Biochemist: The target is a bacterial AraC-like protein, possibly just one domain of it.

Target sequence: MTTFAEFESAERAAGADAVIERQWAPLTVLDTHTHPFAARALVVQGELWLAVDRDGQHGAERRLGPGDRFELARDVPHRERYGPEGATYWVARKA

Starting minibinder, 85 residues: NLPPLSQRMLRRIRRMLRNIIRRMRRRGASNREIMREIRRGLRRMLGNSPQLEQILNLMERVFREEGDKMSDEELTELMMFFFYI

Folding the sequences together gives this model.
Amino acid sequence: MTTFAEFESAERAAGADAVIERQWAPLTVLDTHTHPFAARALVVQGELWLAVDRDGQHGAERRLGPGDRFELARDVPHRERYGPEGATYWVARKA
Amino acid sequence: NLPPLSQRMLRRIRRMLRNIIRRMRRRGASNREIMREIRRGLRRMLGNSPQLEQILNLMERVFREEGDKMSDEELTELMMFFFYI
Repeated sequence: MTTFAEFESAERAAGADAVIERQWAPLTVLDTHTHPFAARALVVQGELWLAVDRDGQHGAERRLGPGDRFELARDVPHRERYGPEGATYWVARKA
Repeated sequence: NLPPLSQRMLRRIRRMLRNIIRRMRRRGASNREIMREIRRGLRRMLGNSPQLEQILNLMERVFREEGDKMSDEELTELMMFFFYI
């Protein structure tokens, strides 16, 4: 099992500017948005559904649970919703 | 650590950011002054943590590079993006 320290070390060696643990409340829904940084993440608890919405098209949702990884390039439109127990993931950001 | 975020907390963050940006830009405050007030407000709302500081540092970098080109609402939205993913 990867620890936060191991995740952080690897992601900073790969150029991350920030490595943080994020927690989301149950059943949170975030409609399509972007962010001005790239993100690489590892889910550690709970679950979420993530979709990429490129070119004005709603992408299919991908379920992510503990041990799953995801990444989003800078400015890629996406949306997510969090499961009934919320979720925790570790995320590296590179601006 | 940051507290768990929810739709309600995101709405509170947005309202605070909008109010700070509108008030301070109206009086001609510098971007540095604006970011100082944003940091103070977010620390008060979310607590002090290394995680929050990392978010604030990235926010400030982007604010410095892009802020002068944006309306109050555009800047508010830009800052909110740092509380997603």

Where is the site?

Structural biologist: Mostly on the target's strands and adjoining loops. The binder's N-terminal loop runs along target Q23 to A25, its third helix crosses target D17 to I20, and its fourth helix and tail reach target P36, F70 and R93. All structures and binding changes here are computed, with no measurement to confirm them.

Biochemist: Is L5→D, in the N-terminal loop, likely to make the binder stickier?

Structural biologist: No, likely less sticky. Binder L5 rests against target W24 and forms backbone hydrogen bonds with target Q23 and A25. Aspartate loses the Q23 bond, and its short, charged side chain probably suits the tryptophan ring less well.

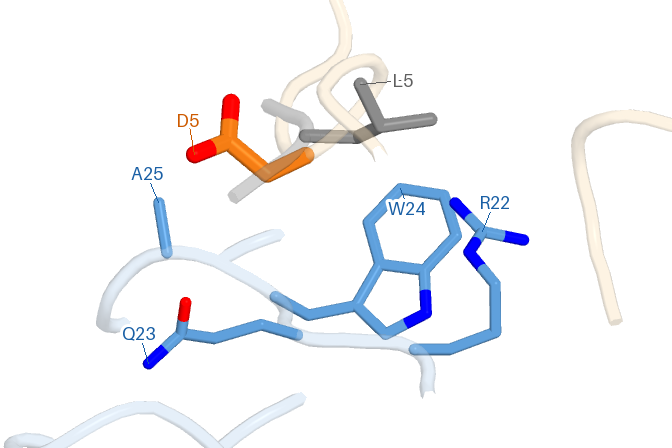
Binder L5→D beside target R22, Q23, W24 and A25, with the old side chain gray, the new one orange and target residues blue. Each close-up shows one of several predicted models, with close polar atoms joined by dashes; the description keeps to bonds found in a majority of the models.

Biochemist: Does a variant with P3→I, L5→R and I85→M gain or lose affinity?

Structural biologist: It is predicted to lose a great deal. Binder I3 reaches target R22, but R5 gives up target W24 and the backbone pairing with Q23. At the binder's tail, M85 trades target E80 for H35 and Y89. Losing the tryptophan contact may matter, though no mutation is isolated.

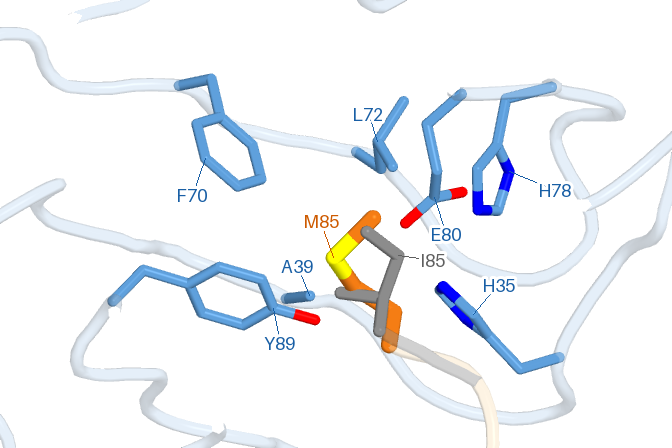
Binder I85→M among target H35, F70, E80 and Y89.

Biochemist: Which way does binding move with L5→K and Y84→T?

Structural biologist: Sharply downward in the prediction, with no reliable placement of the binder. In the reference, still the starting design, L5 meets target W24 and Y84 lies against target L30 and H33. Lysine adds charge and threonine removes a ring, so either could be responsible.

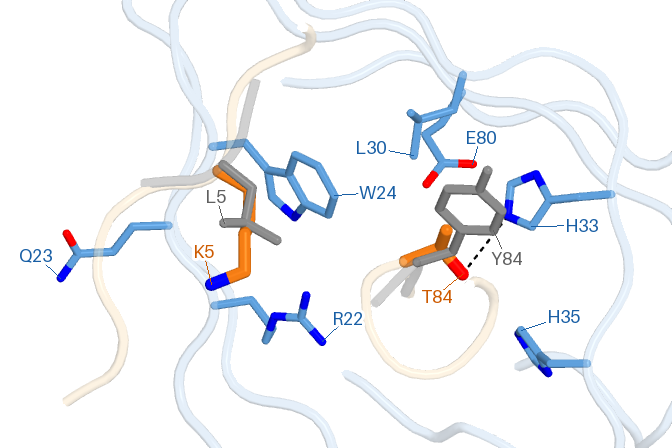
Binder Y84→T and L5→K with target W24, L30 and H33.

Biochemist: Are L58→Y and I85→W likely to make it stickier?

Structural biologist: No, likely far less sticky. Binder L58, on the third helix, sits against target D17, R93 and A95, and I85 against target F70 and E80. Larger rings might crowd these spots, but the modelled complex is too uncertain to tell.

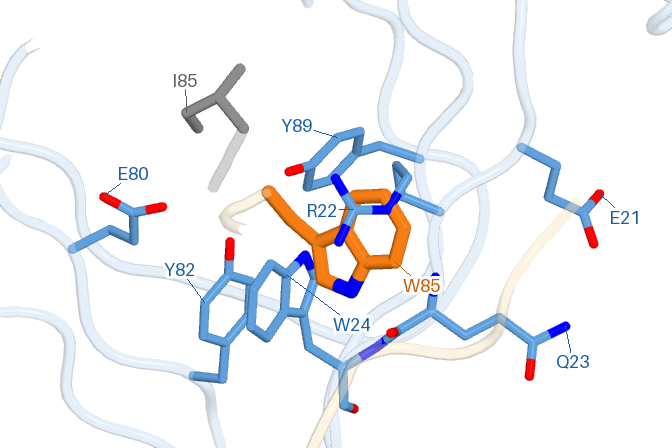
Binder I85→W, laid onto the reference pose, near target W24, E80 and Y89.

Biochemist: Would I55→V with Y84→R gain or lose affinity?

Structural biologist: A large loss is predicted, and no dependable arrangement emerges. Valine shortens the side chain touching target I20, while arginine puts positive charge where the binder's backbone bonds to target R22 and R93. Repulsion is plausible but unproven.

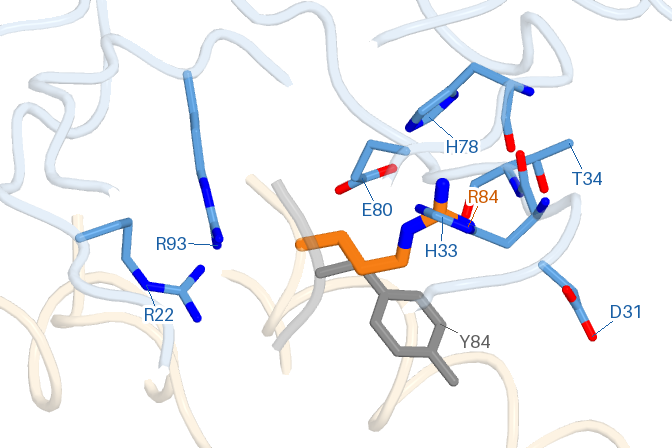
Binder Y84→R, laid onto the reference pose, near target R22, H33 and R93.

Biochemist: Where does binding go with Q7→R and I85→T?

Structural biologist: Far downward, by the prediction. Binder Q7, in the first helix, hydrogen-bonds to the backbone of target V29, and I85 offers target F70 a nonpolar surface that threonine would shrink. The variant's own contacts cannot be trusted.

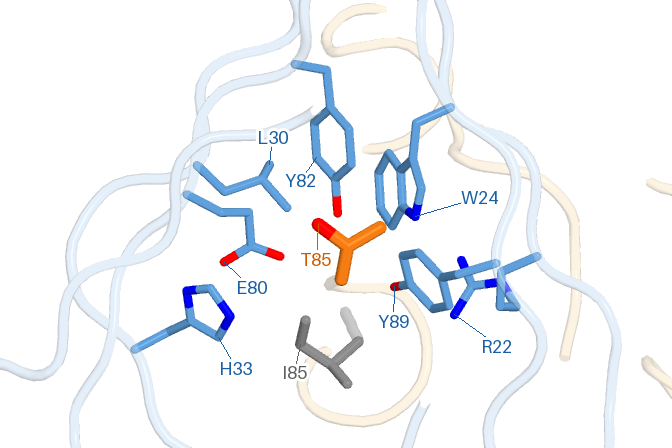
Binder I85→T, laid onto the reference pose, near target W24, E80 and Y89.

Biochemist: Is Q54→Y likely to make the binder stickier?

Structural biologist: No, likely much less sticky. From the third helix, Q54 hydrogen-bonds to target R12 and the V19 backbone while touching A18 and I20. With tyrosine the binder sits differently, and the new residue bonds to the backbone of target E21 and Q23. The ring apparently cannot fit as glutamine does.

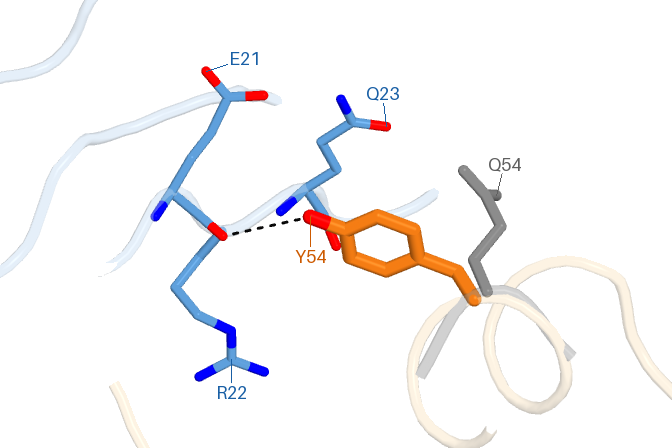
Binder Q54→Y near target E21, R22 and Q23, with the old binder laid onto the new pose.

Biochemist: How do you assess affinity with I55→V, F81→L and F83→V?

Structural biologist: It is expected to fall steeply, with no convincing docking. Binder I55 contacts target I20; in the fourth helix, F81 covers target T34 to P36, and the F83 backbone bonds to target R22. All three side chains shrink, and their effects cannot be separated.

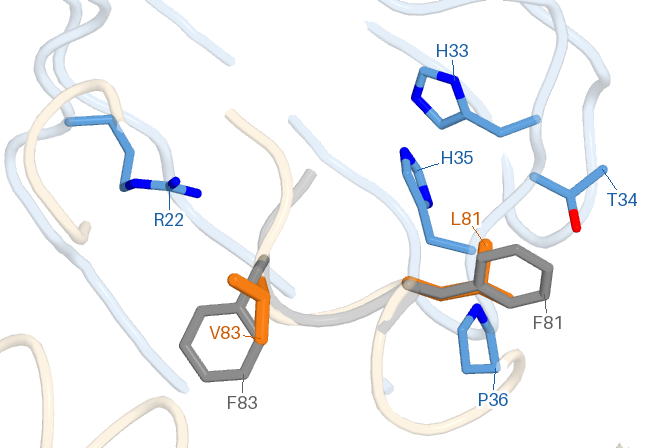
Binder F81→L and F83→V, laid onto the reference pose, near target R22, T34, H35 and P36.

Biochemist: Which direction does binding move with L5→M, Q51→M and L58→F?

Structural biologist: It is predicted to stay flat, so the reference stands. Binder M5 keeps leucine's contacts, M51 adds target F4 to I20, and F58 adds target F37 and K94. Touching more of the target does not necessarily help.

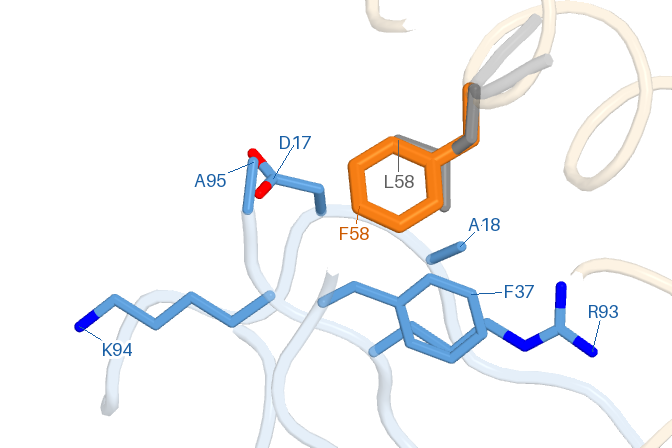
Binder L58→F beside target D17, F37, R93, K94 and A95.

Biochemist: Is L5→M alone likely to make it stickier?

Structural biologist: Yes, likely stickier, and this becomes the reference. The contacts with target Q23, W24 and A25 are unchanged, so they don't explain the gain; perhaps flexible methionine settles better against the ring. This also suggests that Q51→M and L58→F together cancel its benefit.

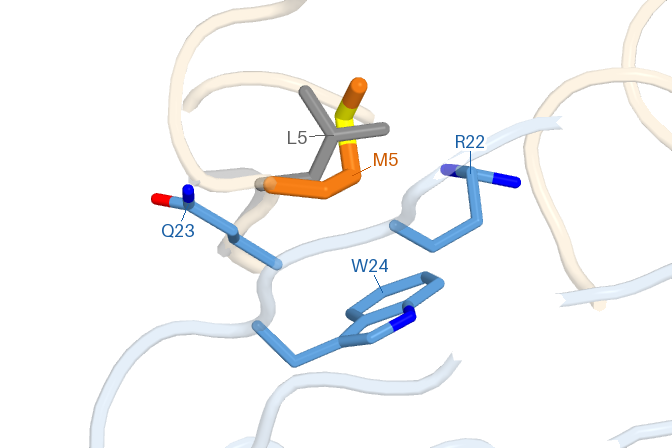
Binder L5→M beside target R22, Q23 and W24.

Biochemist: Does adding P4→V, S6→N and I85→M gain or lose affinity?

Structural biologist: A gain is predicted, and all three carry forward. Binder V4 extends from target Q23 to W24 and A25, while N6 stays peripheral. Binder M85 keeps target F70 and E80 and adds L72 and Y89, plausibly reaching further into that largely hydrophobic patch. But I85→M also appears in a much poorer variant, so the credit belongs to the combination.

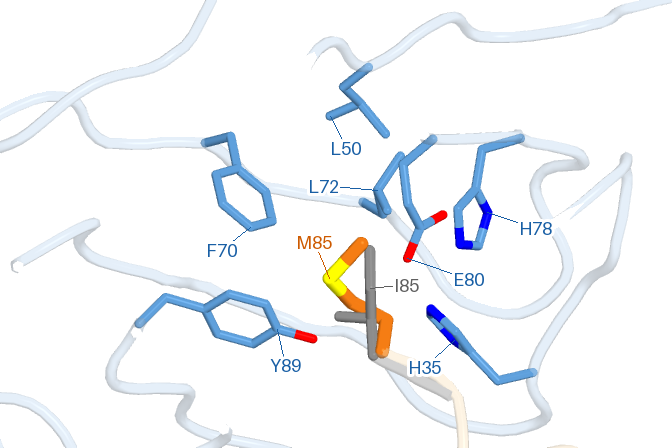
Binder I85→M among target F70, L72, E80 and Y89.

Biochemist: Which way does binding move with V4→M, Q54→M and I55→M?

Structural biologist: Essentially nowhere in the prediction, and none is kept. Binder M4 and M55 retain their predecessors' partners. M54 loses the hydrogen bonds to target R12 and V19 and touches only A18, so those bonds seem dispensable, at least in this combination.

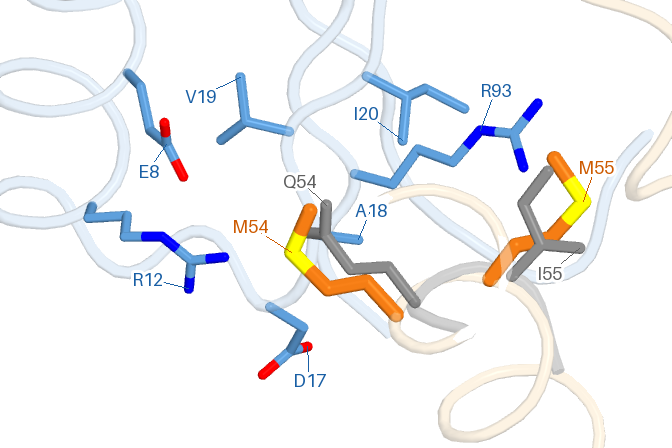
Binder Q54→M and I55→M near target R12, A18, V19 and I20.

Biochemist: Are R8→A and R61→K likely to make it stickier?

Structural biologist: No, likely unchanged, so the reference stays. Binder position 8 has no stable target partner either way. Binder R61 forms a salt bridge with target D17, which lysine only grazes, suggesting that this bridge contributes little.

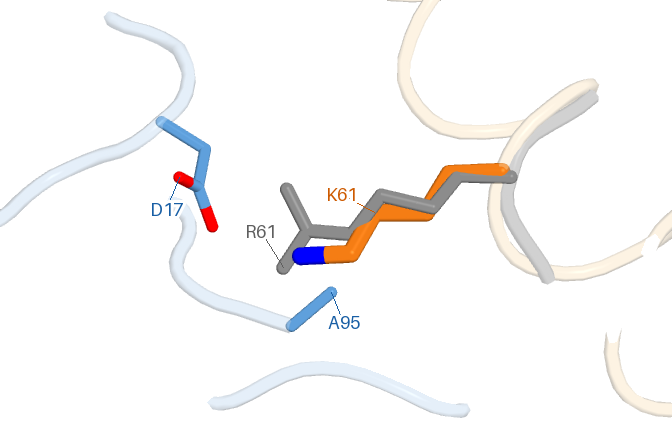
Binder R61→K near target D17 and A95.

Biochemist: Would L58→Y with L78→K gain or lose affinity?

Structural biologist: It is expected to lose heavily. Binder Y58 adds hydrogen bonds to target D17 and the R93 backbone, and K78 still meets target P36, but binder Q51 lets go of target E21. Burying polar groups in place of leucines may cost more than the new bonds repay.

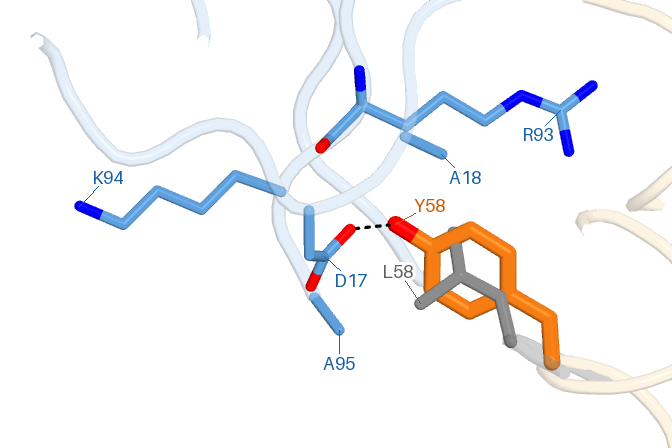
Binder L58→Y beside target D17, A18 and R93.

Biochemist: Where does binding go with M5→D?

Structural biologist: Downward, as modelled. Aspartate keeps the backbone bonds to target Q23 and A25, stays against W24 and even adds a salt bridge with target R22. As with L5→D, the likely lesson is that a nonpolar side chain suits this spot better.

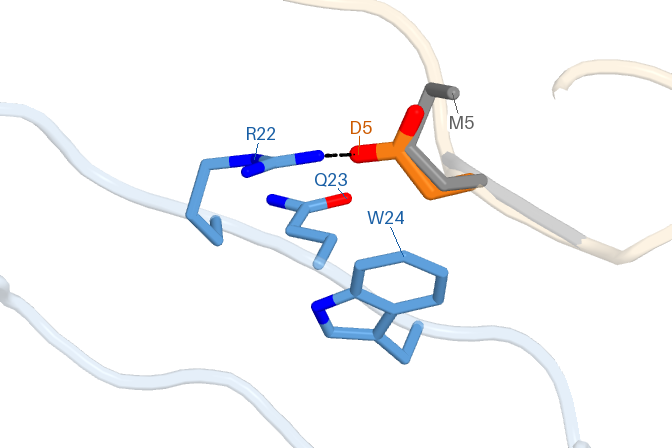
Binder M5→D beside target R22, Q23 and W24.

Biochemist: Is Q51→R, on the third helix, likely to make it stickier?

Structural biologist: No, likely far less sticky. Arginine still touches target I20 and E21 and adds target F4, but loses glutamine's bond to the E21 backbone. Its bulk or positive charge may be unwelcome; the contacts alone don't explain so large a drop.

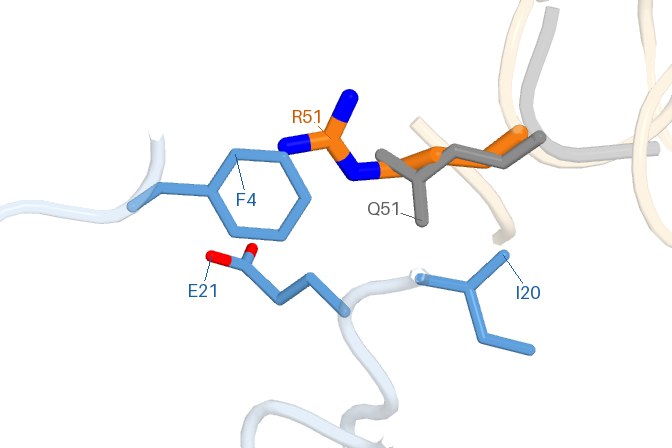
Binder Q51→R near target F4, I20 and E21.

Biochemist: Does I55→E with Y84→S gain or lose affinity?

Structural biologist: A loss is predicted. Binder E55 stays against target I20 and gains salt bridges with target R22 and R93, while S84 loses tyrosine's contact with target H33. Placing charge beside a nonpolar residue, or removing the ring, may outweigh the bridges.

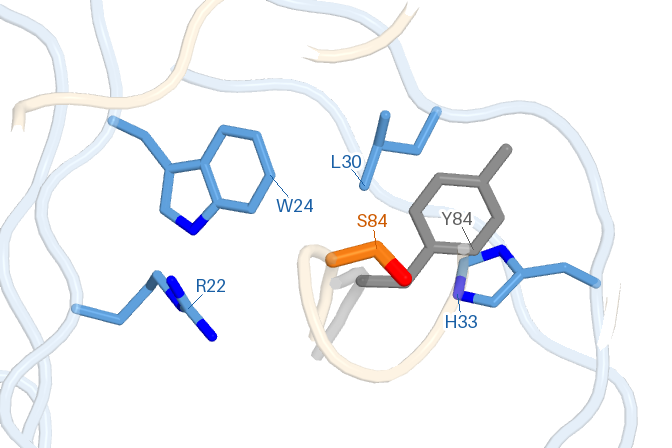
Binder Y84→S near target R22, L30 and H33.

Biochemist: Which direction does binding move with N6→F and I55→L?

Structural biologist: Steeply downward in the prediction, leaving the binder's position unresolved. In the reference, N6 only brushes target W24, A25 and T28, and I55 leans on target I20. Either the added ring or the altered branching could disturb the fit.

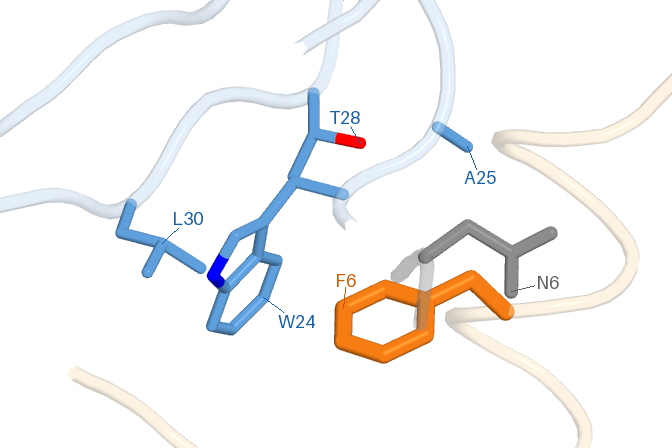
Binder N6→F near target W24, A25, T28 and L30.

Biochemist: Are Q51→E and F81→G likely to make it stickier?

Structural biologist: Yes, likely stickier, and both are kept. Binder E51 retains target I20 but loses E21. Binder F81 covers target H33 to P36, a loop that glycine merely skims. These losses don't explain the gain. Glycine might relieve crowding, or negative charge might suit position 51, but neither mutation is tried alone.

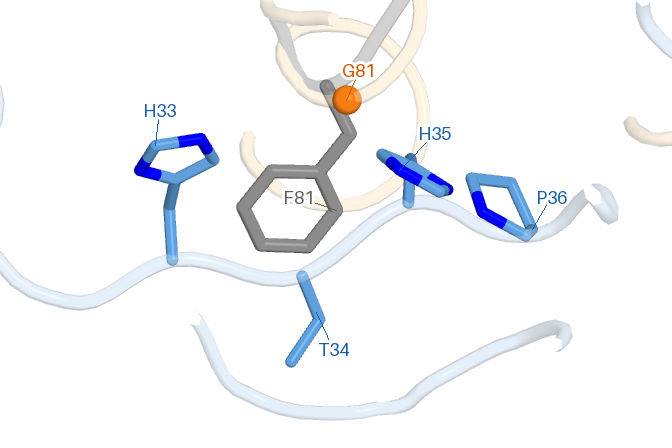
Binder F81→G beside target H33, T34, H35 and P36.

Biochemist: Which design is best overall?

Structural biologist: That one, carrying P4→V, L5→M, S6→N, Q51→E, F81→G and I85→M. It is predicted to bind far better than the start.

Final sequence: NLPVMNQRMLRRIRRMLRNIIRRMRRRGASNREIMREIRRGLRRMLGNSPELEQILNLMERVFREEGDKMSDEELTELMMGFFYM

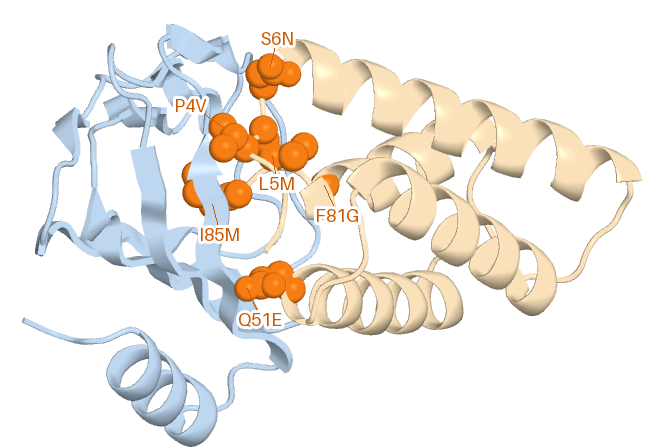
The whole final complex, with the target pale blue, the binder pale orange and side chains that differ from the start as orange spheres.

Biochemist: What does this target want from a binder?

Structural biologist: The predictions favor an N-terminal loop that pairs its backbone with target Q23 and A25 and sets a nonpolar side chain against W24. Methionine at binder position 5 has the clearest support; valine at 4 is supported only in combination.

On the third helix, they favor glutamine at 54, though methionine appears tolerable, isoleucine at 55 against target I20, and leucine at 58 against target R93. Further along, the best design keeps L78 and F82 on target P36, the Y84 ring against target L30 and H33, and flexible M85 among target F70, L72 and Y89, with nearby backbone bonds to target R22 and R93. Binder E51 and G81 are favored as a pair.

They disfavor aspartate at binder position 5, arginine at 51 and tyrosine at 54. Variants that replace Y84 or put tyrosine at 58 also fare poorly, though always alongside other mutations. Extra salt bridges and hydrogen bonds are no guarantee of better predicted binding.